Designing a minibinder for a nuclear transport factor 2 family protein

The target is a nuclear transport factor 2 family protein from Vineibacter terrae.

Target sequence: MREETTAVVGFESARAPTAELGRSSVTMQTPSDTISLFFQHLDAAEFEKLAALMAADGVWHRQGKALEGPDMVRQAMRERPKDLSTCHIVSNLVVDAADADHAEVSFYNTVFAHTGEAGEGPAPLDVPMAIYRFETSLVRVDGSWRFAKMAGRPMFRRR

Starting binder, 77 residues: QILSMYQMFDEKLYKEMKSKGFKTKEEMKEFLLGVYEKKGESVEEDFLDELAAAMLYMFNSGSTYEEIRQYLRMLYP

All structures and binding effects here are computed, not measured.

Does changing M to S at position 74 undermine the starting binder's predicted hold on the target?

Result: No, it keeps pace. In the binder's fourth helix, M74 rests against target L84, A113 and M129. The small serine keeps only the M129 contact, but its backbone hydrogen bonds to target Y132 and R157, which may compensate. The starting design remains the best design so far.

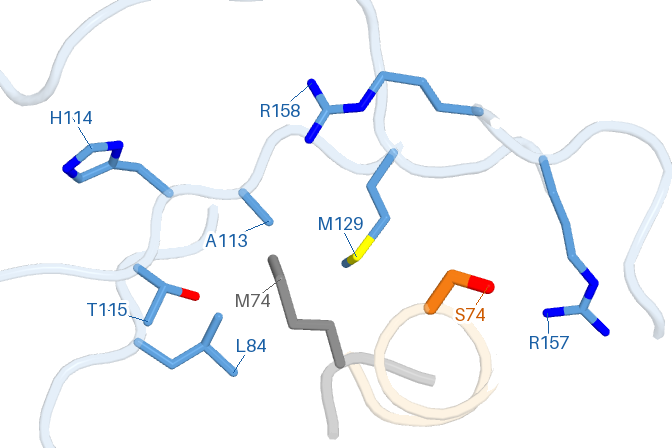
M to S at position 74 near target L84, A113 and M129, with the old side chain gray, the new one orange and target residues blue. Throughout, dashed lines are the polar contacts of just the one model drawn; some don't hold up in repeat predictions, and the text doesn't count them.

True or false: E to N at position 44 changes binding very little?

Result: False; predicted binding deteriorates sharply. Binder E44, in a loop, hydrogen bonds to target H61 and pairs its backbone with target G64. Asparagine is shorter and uncharged, and either difference could matter, but the mutant cannot be placed reliably on the target. E44 stays.

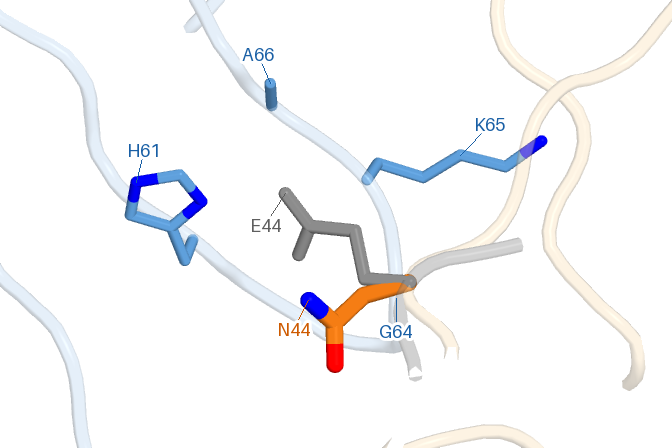
E to N at position 44, beside target H61, G64 and K65.

Does E to R at position 41 send binding up, send it down, or leave it flat?

Result: Far down, in the prediction. Binder E41 forms a salt bridge from its loop to target K65. Arginine would put like charges together, so repulsion is a likely cause, though there is no dependable structure to inspect. The edit is dropped.

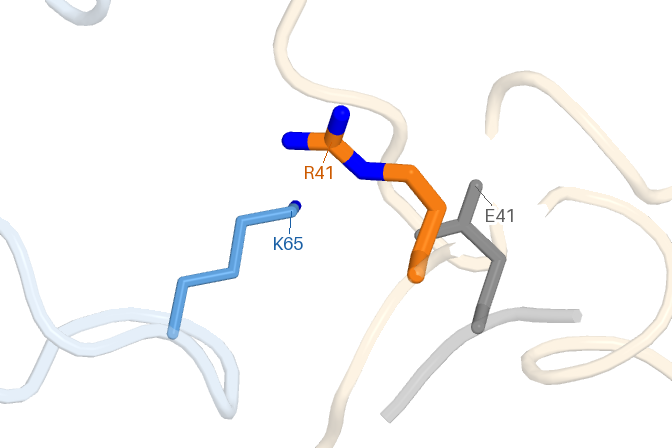
E to R at position 41, with target K65.

Which tag fits P to A at position 77: better, worse or tie?

Result: A predicted tie. The binder's terminal proline lies against target L84, T86 and M129 and bonds through its backbone to target R80. Alanine trades these for a backbone hydrogen bond to target H88, while binder Y76 picks up contacts with target E79, R80 and P81. The exchange seems to balance, and P77 stays.

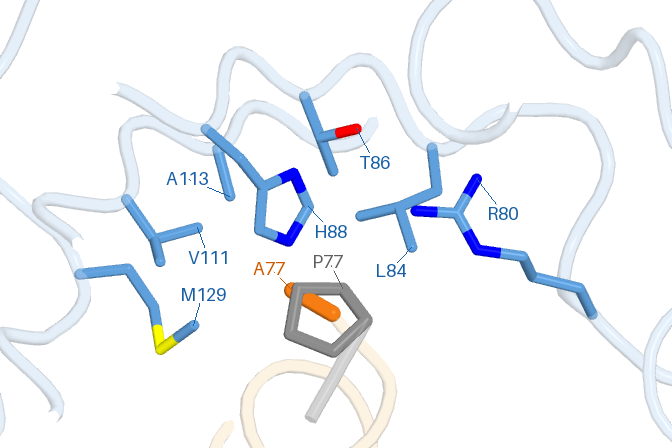
P to A at position 77, among target R80, L84, T86, H88 and M129.

If the binder carried M to Y at position 74, would binding get stronger?

Result: No, it is expected to stay about the same. Tyrosine still touches target A113 and M129, loses L84 and adds a hydrogen bond to T115. With both serine and tyrosine tolerated, this position appears undemanding about size. M74 is retained.

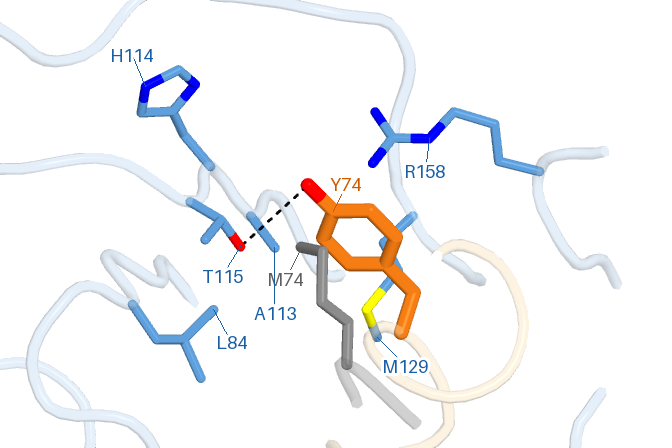
M to Y at position 74, near target L84, A113, T115 and M129.

How does Y to S at position 76 change binding?

Result: It leaves predicted binding about as is. In the binder's tail, Y76 leans on target Q63 and Y132, and its backbone bonds to target R62 and Q63. Serine replaces these with a backbone hydrogen bond to Y132, suggesting the aromatic ring is dispensable. The edit is not kept.

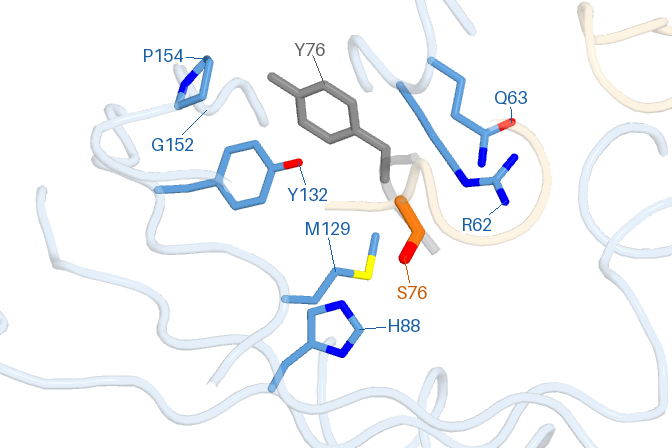
Y to S at position 76, with target R62, Q63 and Y132.

Does Y to Q at position 76 undermine what the best design so far does well?

Result: No, it builds on it, with a large predicted gain. Glutamine keeps tyrosine's contacts and adds a hydrogen bond to the backbone of target Q63. Its own backbone also bonds to target Y132, and that of binder P77 to target R62. The amide probably supplies a polar group at a distance that neither serine nor tyrosine matches. Q76 is carried forward.

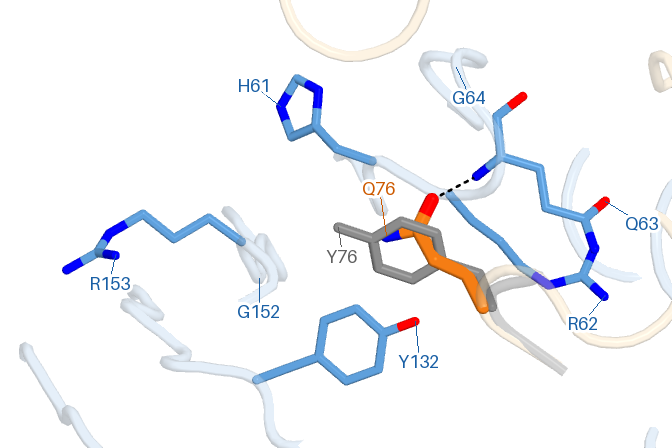
Y to Q at position 76, with target R62, Q63 and Y132.

True or false: Y to V at position 6, together with L to M at position 75, changes binding very little?

Result: False; predicted binding improves. Both are binder loop positions. Y6 only grazes target P81, and V6 only grazes target Q63, while position 75 keeps its backbone bond to Q63. The new contacts arise elsewhere: binder S4 hydrogen bonds to Q63, and binder Y71 meets target M129. The benefit may be indirect, and neither edit can be credited alone. Both are carried forward.

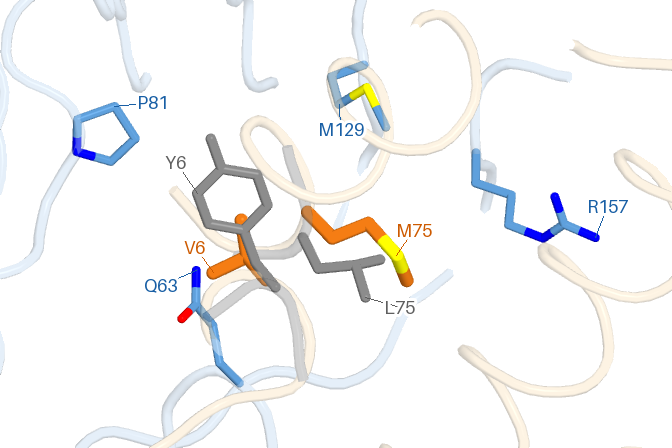
Y to V at position 6 and L to M at position 75, with target Q63, P81, M129 and R157.

Up, down or flat: where does E to F at position 50 take binding?

Result: Down, by a large predicted margin. In the best design so far, E50 on the third helix hydrogen bonds to target Y132 and touches P154, near the target's positive R157. A bulky nonpolar ring probably suits this polar site poorly, although the mutant yields no trustworthy bound structure. E50 stays.

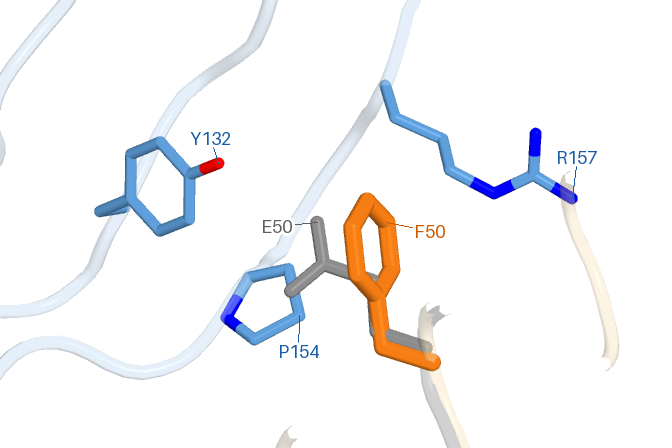
E to F at position 50, overlaid on the earlier design's pose, with target Y132, P154 and R157.

Is a mutant with F to Y at position 47 and R to K at position 73 better, worse or tied?

Result: Much worse, as modelled. On the binder's third helix, either ring lies against target Q63 and G64. On the fourth, lysine keeps arginine's salt bridge to target D83 and adds contact with target T115. Hydrogen bonds from binder Y71 to target R158 and from binder Q76 to target R62 disappear, but the contacts do not reveal which edit is responsible. The pair is dropped.

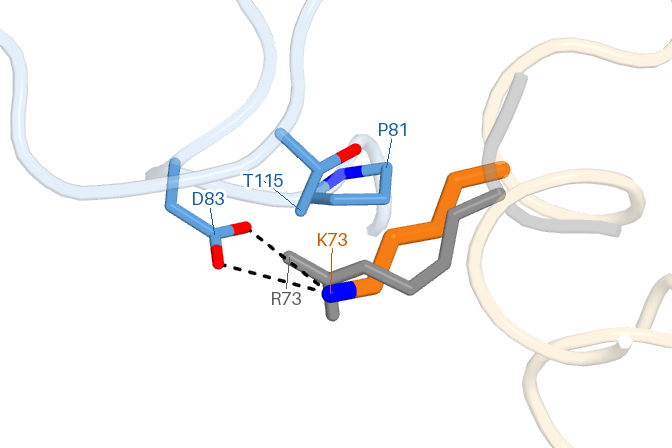
R to K at position 73, with target P81, D83 and T115.

Would Q to R at position 1, plus S to G at position 42, make binding stronger?

Result: No, computed binding stays about the same. The binder's first residue goes from brushing target Q75 and E79 to forming a salt bridge with E79. Binder loop position 42 bonds to target K65 through its backbone, which glycine preserves. A salt bridge at a chain end may be worth little. Neither edit is kept.

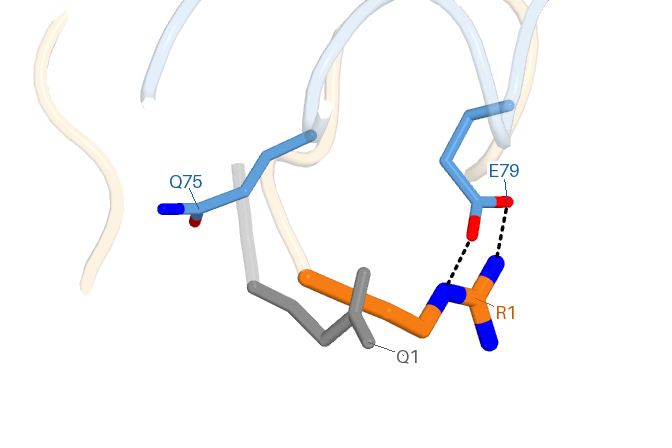
Q to R at position 1, with target Q75 and E79.

Briefly, what does E to Q at position 44 do to binding?

Result: It severely erodes predicted binding. Glutamine keeps the hydrogen bonds to target H61 and G64 but no longer presses against H61 or K65. It is about the size of glutamate, so losing the negative charge near target K65 is a plausible cause, and one that also fits the asparagine mutant. E44 stays.

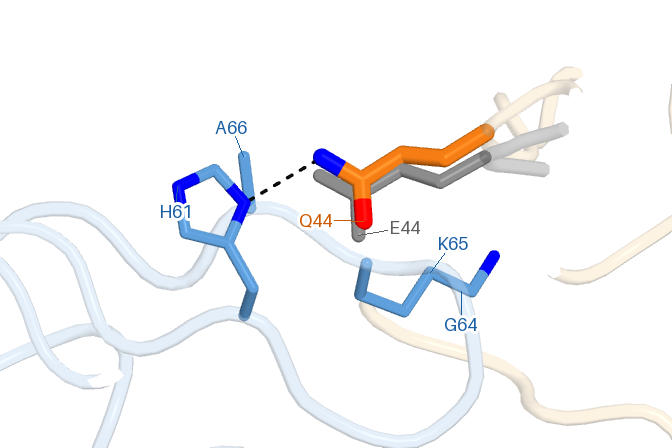
E to Q at position 44, beside target H61, G64 and K65.

Does Q to T at position 70 undermine the best design so far?

Result: No, it is predicted to keep pace. Q70, on the binder's fourth helix, hydrogen bonds to target T115, which the shorter threonine hardly reaches. That bond appears to contribute little. The edit is not carried forward.

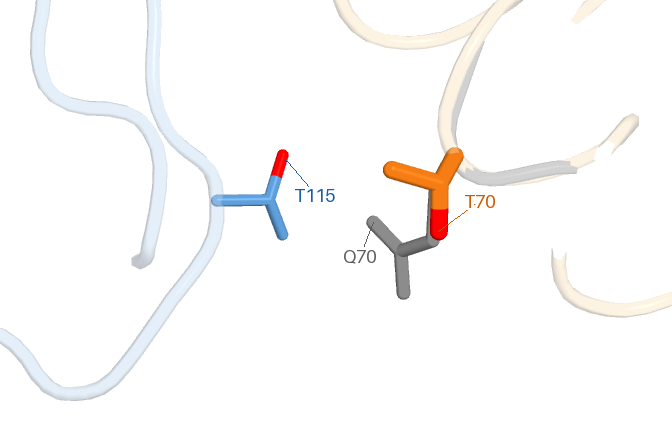
Q to T at position 70, with target T115.

True or false: L to M at position 3, combined with E to G at position 44, makes little difference to binding?

Result: False; modelled binding deteriorates greatly. Binder loop position 3 keeps its backbone bond to target K65. Glycine still pairs with the backbone of target G64 but loses the contacts with H61 and K65, and binder S4 lets go of target Q63. Earlier mutants make position 44 the likelier cause, though it is not isolated here. Both edits are dropped.

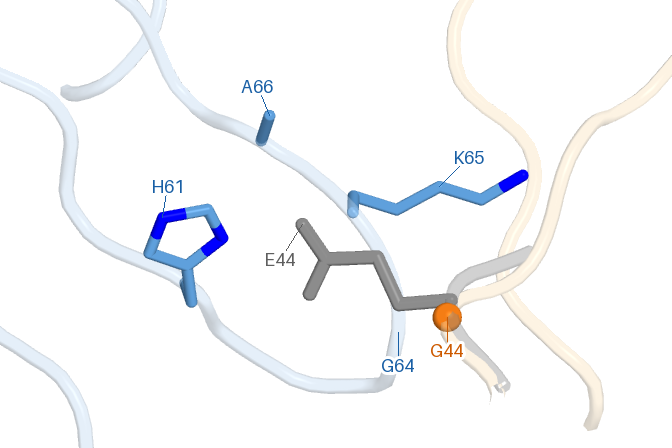
E to G at position 44, beside target H61, G64 and K65.

With E to K at position 44 and M to Y at position 74, is binding up, down or flat?

Result: Steeply down in the prediction, with no reliable placement on the target. The tyrosine was tolerated alone in an earlier design, so suspicion falls on the lysine, which would bring a positive charge close to target K65. Neither edit is kept.

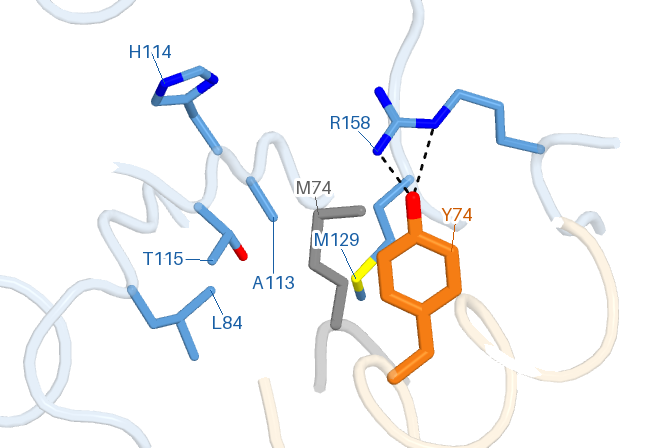
M to Y at position 74, near target A113, H114, T115 and M129.

Which tag fits R to K at position 73 alone: better, worse or tie?

Result: Better, as predicted. Lysine keeps the contact with target P81 and the salt bridge to D83, and also touches T115. Elsewhere, binder Q1 and Q7 gain hydrogen bonds to target E79. The slimmer side chain may fit more easily while supplying the same charge, and K73 is carried forward. This points to F to Y at position 47 as the problem in the earlier pair, at least alongside K73, perhaps because the added hydroxyl is hard to accommodate.

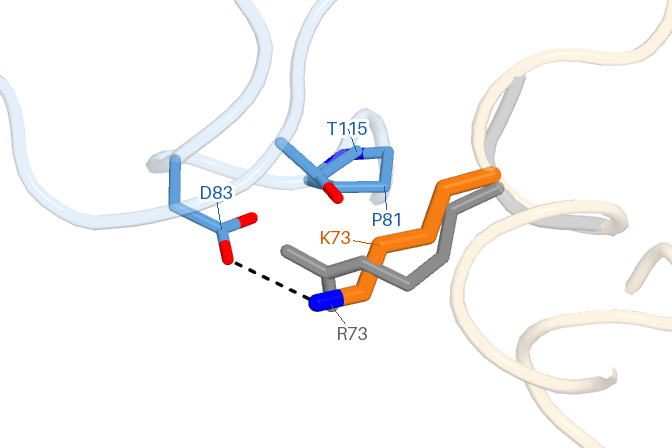
R to K at position 73, with target P81, D83 and T115.

The best design overall carries Y to V at position 6, R to K at position 73, L to M at position 75 and Y to Q at position 76. It is predicted to bind far better than the start, with a confidently modelled interface.

Final sequence: QILSMVQMFDEKLYKEMKSKGFKTKEEMKEFLLGVYEKKGESVEEDFLDELAAAMLYMFNSGSTYEEIRQYLKMMQP

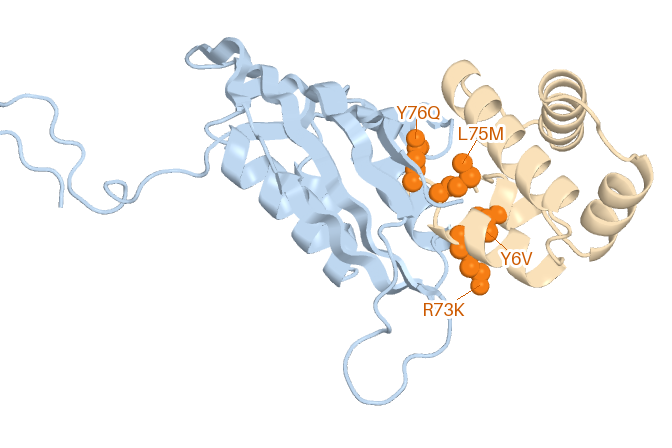
The whole final complex, with the target pale blue, the binder pale orange and side chains that differ from the start as orange spheres.

The predictions favor a binder that grips the target's stretch from H61 to K65. Binder positions 3, 42, 44 and 75 to 77 hold it through backbone hydrogen bonds, phenylalanine at 47 covers target Q63 and G64, and glutamine at 76 adds a side-chain bond to the target's backbone. Valine at 6 and methionine at 75 are favored as a pair.

They also favor matched charges: glutamates at binder positions 41 and 44 near target K65, glutamate at 50 near target R157 and Y132, and lysine at 73 opposite target D83. Binder positions 70, 74 and 77 tolerate the single edits tried, as 1 and 42 do their paired edits. The predictions argue against reversing the charge at 41, placing an aromatic ring at 50, probably adding a hydroxyl at 47, and replacing the glutamate at 44, even with glutamine.